Mutating a minibinder against a bacterial GatB/YqeY domain-containing protein

The surface this binder covers is mostly helical, with a nonpolar patch of phenylalanine, leucine and isoleucine set among charged and polar side chains. It belongs to a bacterial GatB/YqeY domain-containing protein, of which the sequence here may be a single domain. The binder has 93 residues.

Target sequence: MSLKSQLQSDLTEAMKARDEVKVATLRLLKAATMKFEVSGKEKVEATDDDVLKILKKEVKQRQDSIEQFEAGNRHDLAEIERKQLAVLEGYLPTQMNADELKAIVQAIITGTGTKSPSDMGKVMGLAMKKVAGQADGSMVREMVQKALTAL

Starting binder: ERERERERDRDRDEREWEERSHRNEIRFLAKRIAWLLEKFMKKRKKFKKKKGKLSEEEREREKEQLESIWKQIRRHAEEFAVALLEFKELLKQ

This is the structural model for those sequences.
């Protein structure tokens, strides 16, 4: 099941449960996904990666608004955003720590027989597939570069 | 007969809940927009008054802060428009 389909299923279940915060949050995420799908030359179907990028943007925007509302002593408005943030965060994959990422990068280098920094593109491609969105791309690149330089 | 009446009652109750859910979201979005707009206008007014006394770095930081607030206004306004359209479609049913 795609992430997009899971979100729709969860919205349906949240409505049955009358979970007002989750319903409101998922309506907004669905709308953002639909906007993405029709924003280009042709309508496209959002992939799991597309939905994940949209989700991360929604999380950041709520973190920023919470900060602004708290600074203005509008704790009532911040509370609403915070509850929605918690729903969104439940869809984020668990993020890898540096040790986990290092292990993956080393396994790829070993498994491919990589001997040279010139293989950066190959190692990056495999590493990005392996982390599956659980590590930031710049962090992966930095780790790959460090590992290849240490050869 | 009685089963059909109970089903109609459940359907009405579900629709009424959905309407309240949309109205609440619209209300909460409006409150956030109003506060953000007031904050933007106050901060913009203060910036215009003191701009000549600020360093270039300080002016750029203030502009970034104003832009950040404006981005939040736009986000909430877009969400508000979506919520209104969805509410309108629900009321047609």
């Amino acid at each position: 099941m795609s992430l997009k389909s899971q979100l729709q299923s969860d919205l349906t279940e949240a409505m049955k449960a009358r979970d007002e915060v989750k319903v409101a949050t998922l309506r907004l995420l669905k709308a953002a996904t639909m906007k993405f799908e029709v924003s280009g030359k042709e309508k496209v179907e959002a992939t799991d990666d597309d939905v994940l990028k949209i989700l991360k943007k929604e999380v950041k925007q709520r973190q920023d608004s919470i900060e602004q509302f708290e600074a203005g002593n509008r704790h009532d408005l911040a509370e609403i955003e915070r509850k929605q943030l918690a729903v969104l965060e439940g869809y984020l994959p668990t993020q890898m720590n540096a040790d986990e990422l290092k292990a993956i990068v080393q396994a790829i280098i070993t498994g491919t027989g990589t001997k040279s920094p010139s293989d950066m593109g190959k190692v990056m491609g495999l590493a990005m597939k392996k982390v599956a969105g659980q590590a930031d791309g710049s962090m992966v690149r930095e780790m790959v570069q460090k590992a290849l330089t240490a050869l | 007969e009685r089963e059909r009446e109970r089903e109609r009652d459940r359907d009405r109750d579900e629709r009424e809940w959905e309407e309240r859910s949309h109205r609440n979201e619209i209300r909460f979005l409006a409150k956030r927009i109003a506060w953000l707009l007031e904050k933007f206008m106050k901060k913009r007014k203060k910036f215009k008054k003191k701009k000549g006394k600020l360093s270039e770095e300080e002016r750029e930081r203030e502009k970034e802060q104003l832009e950040s607030i404006w981005k939040q206004i736009r986000r909430h306004a877009e969400e508000f428009a979506v919520a209104l359209l969805e509410f309108k479609e629900l009321l047609k049913q």

All structures and changes in binding described here come from computation, and none has been measured.

At the start, the binder's first helix lays F28, R32, W35 and L36 over the target patch formed by F69, L77 and I80, while binder residues from W17 to E25 meet the target between M15 and R27. The second helix brings polar and charged side chains up to target K35, Q61, R62, S65 and E81. Each round mutates the template, meaning the best design so far, and is compared with it. Mutations always refer to the binder.

1. What does F28I do in the first helix? It ranks about the same, so the template stays. Isoleucine rests against target I80 just as phenylalanine does, which suggests that a smaller, branched hydrophobic side chain can serve this contact as well as an aromatic ring.

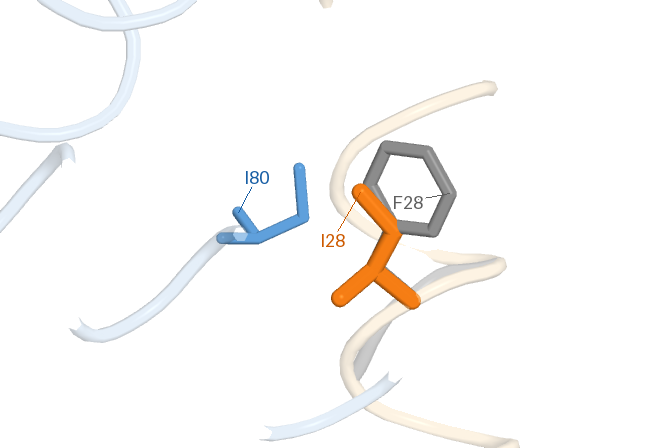
F28I beside target I80, with the old side chain in gray, the new one in orange and the target in blue. Here and below, any dashes link polar atoms that lie close in one sampled model; only those that persist from model to model count as bonds in the text.

2. How does S21D/H22F/S68G fare? This combination ranks worse. D21 turns a hydrogen bond with target R27 into a salt bridge, but brings its negative charge near target E20. F22 still lies against R27 without histidine's hydrogen bond, and position 68 only grazes target Q68 either way. Binder E18 gains a salt bridge to R27, while binder N24 loses its hydrogen bond to E20. Repulsion and lost hydrogen bonds may outweigh the gains, though no single mutation can be blamed.

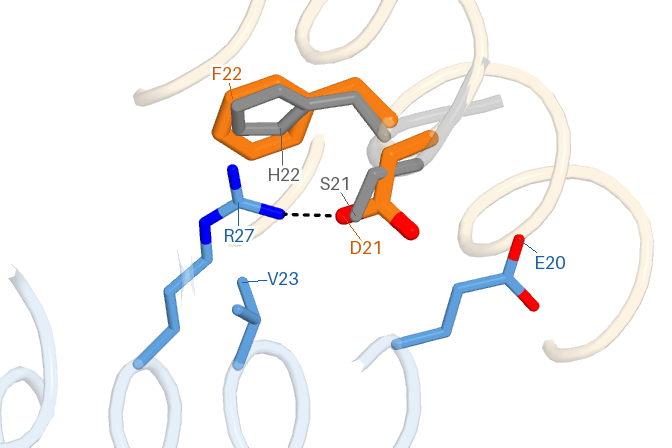
S21D and H22F with target E20, V23 and R27.

3. What happens with R75Q in the second helix? The ranking is essentially unchanged, and the template keeps arginine. Glutamine still leans on target Q61, but gives up a hydrogen bond to target S65 and a salt bridge with target E81. It also removes a positive charge from beside target R62, so relief from repulsion may offset the lost bonds.

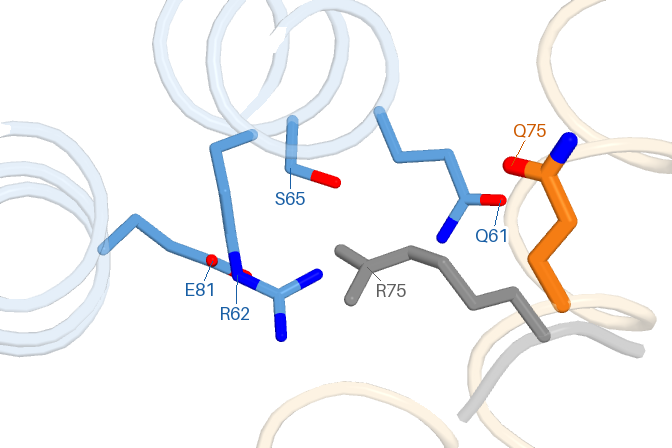
R75Q among target Q61, R62, S65 and E81.

4. Where does E14R/L36V/H76N place the design? It ranks worse than the template. The shorter V36 no longer reaches target F69, and N76 drops histidine's hydrogen bond to target E81. Position 14 remains at the fringe, near target R18. Binder R75 also loses its bonds to target S65 and E81, but round 3 suggests those can be spared, making the shortened side chains at 36 and 76 plausible causes.

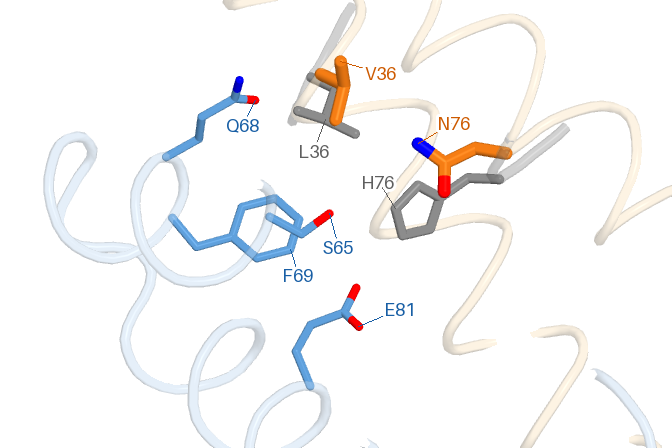
L36V and H76N with target S65, Q68, F69 and E81.

5. What comes of H22Q in the first helix? The design ranks better and becomes the template. Glutamine keeps a hydrogen bond to target R27 without the ring's packing. Binder S21 trades its hydrogen bond to R27 for contact with target E20, and binder W17 leaves target V23. An amide oxygen is a good acceptor for arginine, which may help, but the contacts alone do not explain the gain.

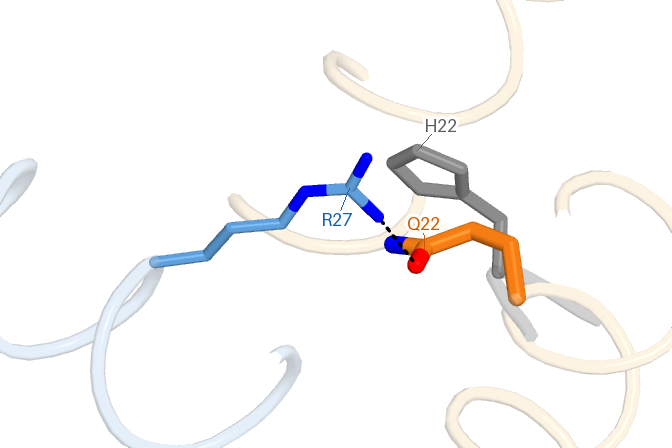
H22Q next to target R27.

6. How does E14P/R75I/H76Y compare with the new template? It ranks worse. Y76 lies against target S65 and E81 and hydrogen-bonds to both, whereas I75 loses arginine's bonds to those residues and retains only contact with target Q61. Binder S68 and Q72 also lose hydrogen bonds to the target. P14 hardly meets the target, but proline lacks a backbone NH and could unsettle the first helix. These effects cannot be separated here.

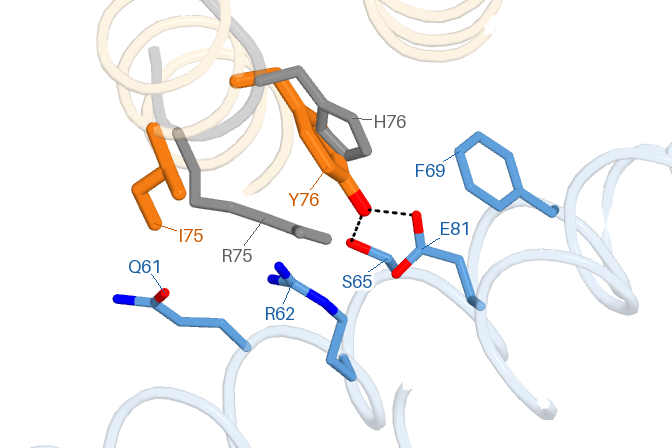
H76Y and R75I with target Q61, R62, S65, F69 and E81.

7. What is the effect of D13Q/I69N/E79K? The three together rank worse. Reversing the charge at 79, in the second helix, exchanges its partners: lysine pairs with target E58 and faces the like charge of target R62, the opposite of glutamate. K79 and N69 add hydrogen bonds to target Q61 and Q68 respectively, while binder Q72 and S68 lose theirs. Q13 stays peripheral. With so many contacts simply traded, the reason for the decline is unclear.

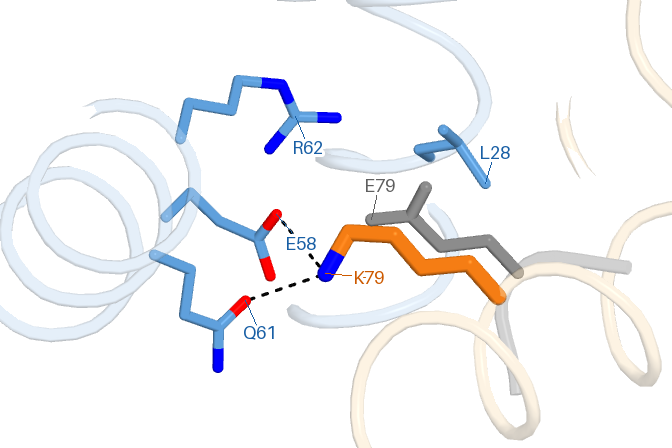
E79K with target L28, E58, Q61 and R62.

8. Does E18S change the ranking? It makes no real difference and is not carried forward. In this template, E18 on the first helix only brushes target M15 and R27, and serine makes no lasting contact. There seems to be little here to lose.

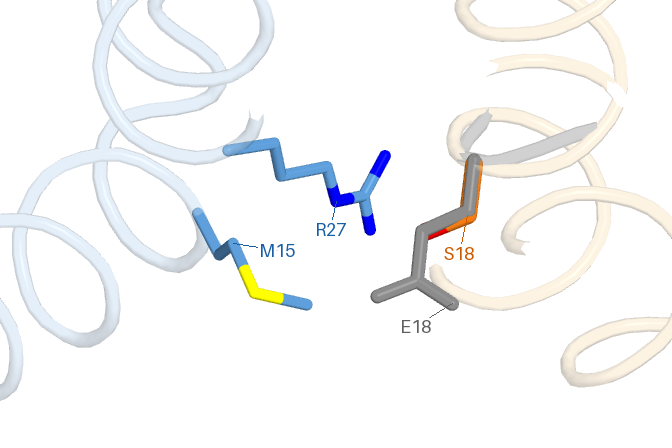
E18S near target M15 and R27.

9. What about L36Y/K39A/R75K? This design ranks far worse. Y36 stays on target F69 and adds a hydrogen bond to target S65, while A39 gives up a faint contact with target Q68. K75 hydrogen-bonds to target Q61 but loses the bonds to target S65 and E81, and unlike the glutamine of round 3 it keeps a positive charge near target R62. Binder Q22 also loses its hydrogen bond to target R27. Uncompensated repulsion and tyrosine's bulk may both contribute.

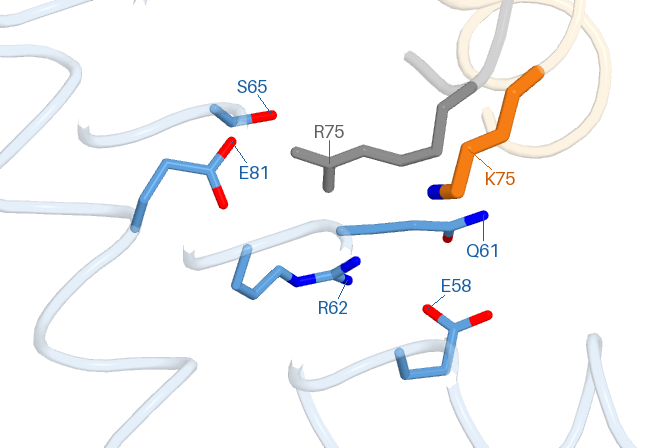
R75K with target E58, Q61, R62, S65 and E81.

10. How does K39N/Q65T/H76F turn out? It ranks better, and all three mutations enter the template. F76, in the second helix, replaces a hydrogen bond to target E81 with packing against both E81 and target F69. Neither N39 nor T65 makes a steady contact with the target. Fuller coverage of the nonpolar patch is a plausible explanation, although the round does not isolate H76F.

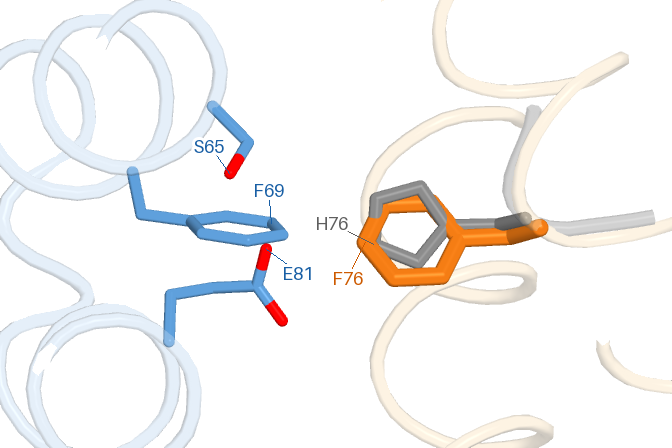
H76F with target S65, F69 and E81.

11. What follows from S21F/E25L/V82A? The result ranks far worse. F21 spreads across target E20, V23 and A24, but L25 scarcely reaches A24, and A82 in the second helix loses most of valine's contact with target A31. Binder W17 comes away from target E20, and binder W35 from target Q68 and L77. The large ring may shift the first helix while the other mutations thin the packing.

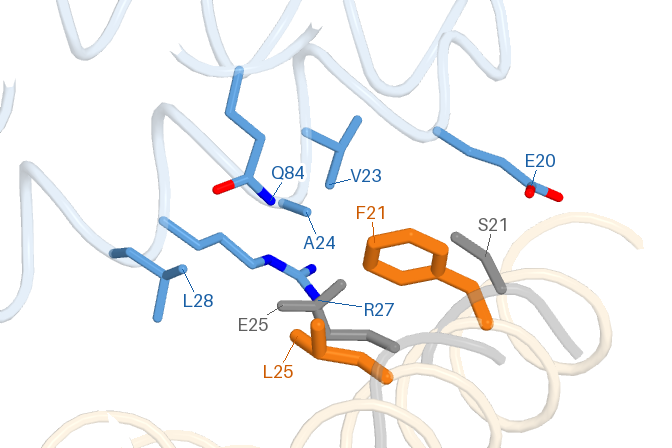
S21F and E25L with target E20, V23, A24, R27, L28 and Q84.

12. What does S21D do on its own? It ranks worse. As in round 2, aspartate forms a salt bridge with target R27 while sitting close to the negative charge of target E20. Farther along the helix, binder F28 and R32 lose packing against target I80 and E81 respectively. The cost here belongs to one mutation, and it suggests that the new salt bridge does not repay the repulsion and disturbed packing.

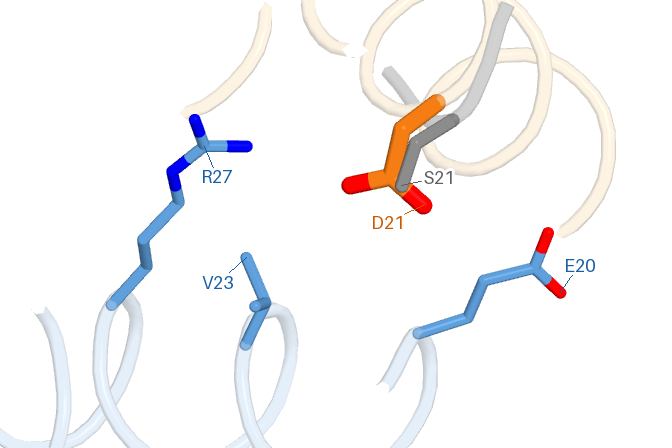
S21D with target E20, V23 and R27.

13. Where does K31T/L54M/Q72S land? It ranks about level with the template, which is retained. S72, in the second helix, hydrogen-bonds to target Q68 in place of glutamine's contacts with target S65 and the backbone of target Q61. T31 remains marginal beside target L77, and M54 lies in a loop with no steady target contact. Gains and losses, here and elsewhere in the interface, appear to balance.

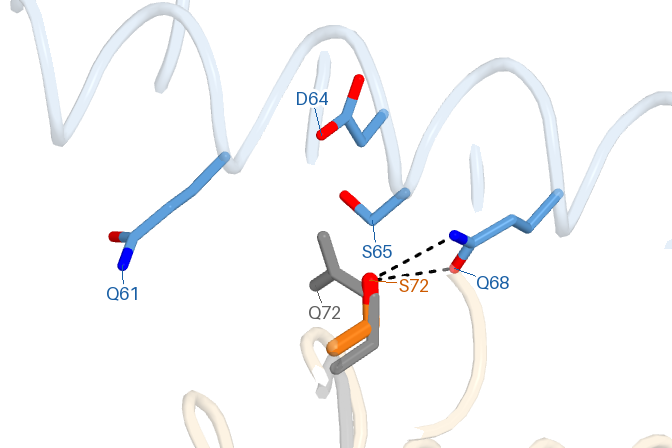
Q72S with target Q61, D64, S65 and Q68.

14. How does the design respond to W35F/E67P/Q72T? It ranks worse. F35 keeps tryptophan's contacts with target F69, G72, R74 and L77 but misses target Q68. T72 hydrogen-bonds to Q68 instead of the backbone of target Q61. P67 has no steady target contact, yet sits within the second helix. Backbone strain from proline is therefore as plausible a cause as the smaller ring.

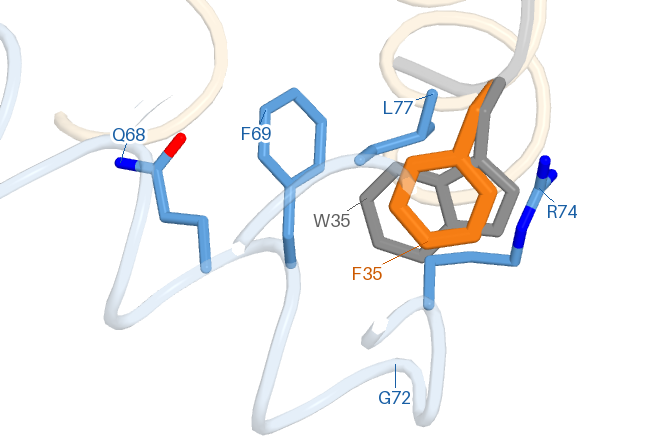
W35F with target Q68, F69, G72, R74 and L77.

15. What is the result of R32L in the first helix? This single mutation ranks far worse. Arginine stretches along target F69, L77 and E81 and forms a salt bridge with E81, whereas leucine touches only L77. Binder S21, E25 and W35 lose contacts too. The site seems to need both of arginine's features, a long stem for packing and a positive tip for the carboxylate.

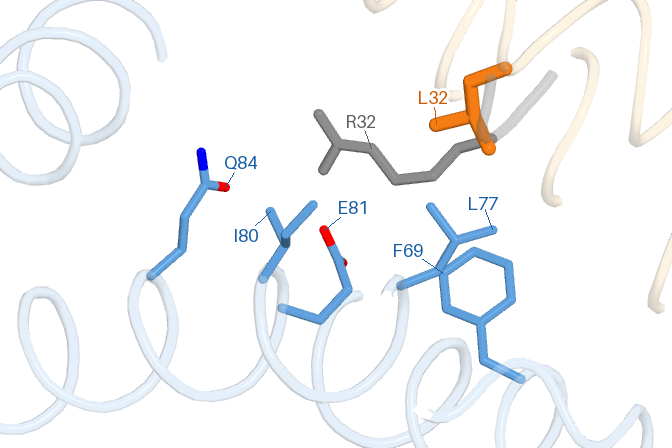
R32L with target F69, L77, I80, E81 and Q84.

16. How does E14R/F76R/E86W perform? It ranks worse than the template. R76 gains a salt bridge with target E81 and a hydrogen bond to target S65, but abandons the packing on target F69 and approaches the like charge of target R62. R14 stays at the edge, and W86 finds no steady partner. The result fits a preference for a nonpolar ring at 76, though the other mutations may share the cost.

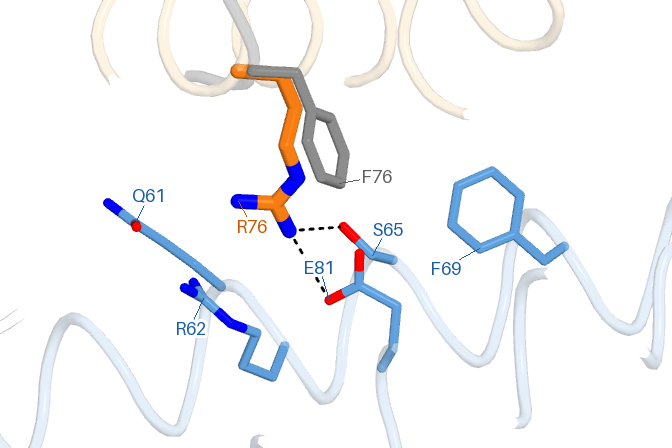
F76R with target Q61, R62, S65, F69 and E81.

17. What does R20Q/S21F/E86L bring? The design ranks worse. F21 again covers target E20, V23 and A24, L86 settles against target R27, and Q20 loses a glancing contact with E20. Meanwhile, binder R32 loses packing on target E81 and binder W35 on target Q68. As in round 11, a bulky residue at 21 may disturb how the helix sits, but both losses also occur harmlessly in round 13, so the contacts leave the cause open.

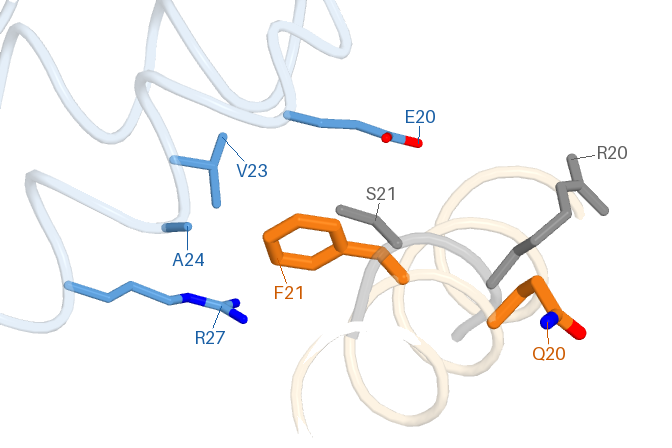
S21F and R20Q with target E20, V23, A24 and R27.

The best design overall is the template from round 10. It carries H22Q/K39N/Q65T/H76F, ranks far better than the starting binder, and has a confidently predicted interface.

Final binder: ERERERERDRDRDEREWEERSQRNEIRFLAKRIAWLLENFMKKRKKFKKKKGKLSEEEREREKETLESIWKQIRRFAEEFAVALLEFKELLKQ

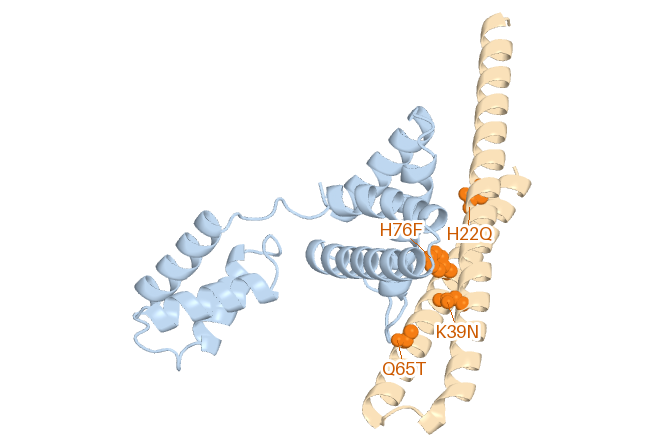
The final complex, with the target in pale blue, the binder in pale orange and the side chains that differ from the start as orange spheres.

The predictions favor a binder centered on the target's F69, L77 and E81. The clearest requirement is arginine at binder position 32, which combines packing with a salt bridge. Binder W35, L36 and F76 surround it with hydrophobic contacts, though the evidence for each comes from combined mutations. Toward target E20 and R27, the favored binder residues are glutamine at 22, a gain in its own right, and a small, neutral serine at 21. The second helix completes the modelled interface with E78 paired to target K35, E79 paired to target R62, and V82 against target A31.

There is latitude at binder position 28 for isoleucine, at 18 for serine and at 75 for glutamine. The predictions disfavor leucine at 32 and aspartate at 21. Less certainly, they argue against a bulky ring at 21, prolines within the helices, and lysine at 75 or 79 or arginine at 76, all near target R62. Because opposite charges lie close together on this surface, a new salt bridge often brings a repulsion with it and need not improve predicted binding.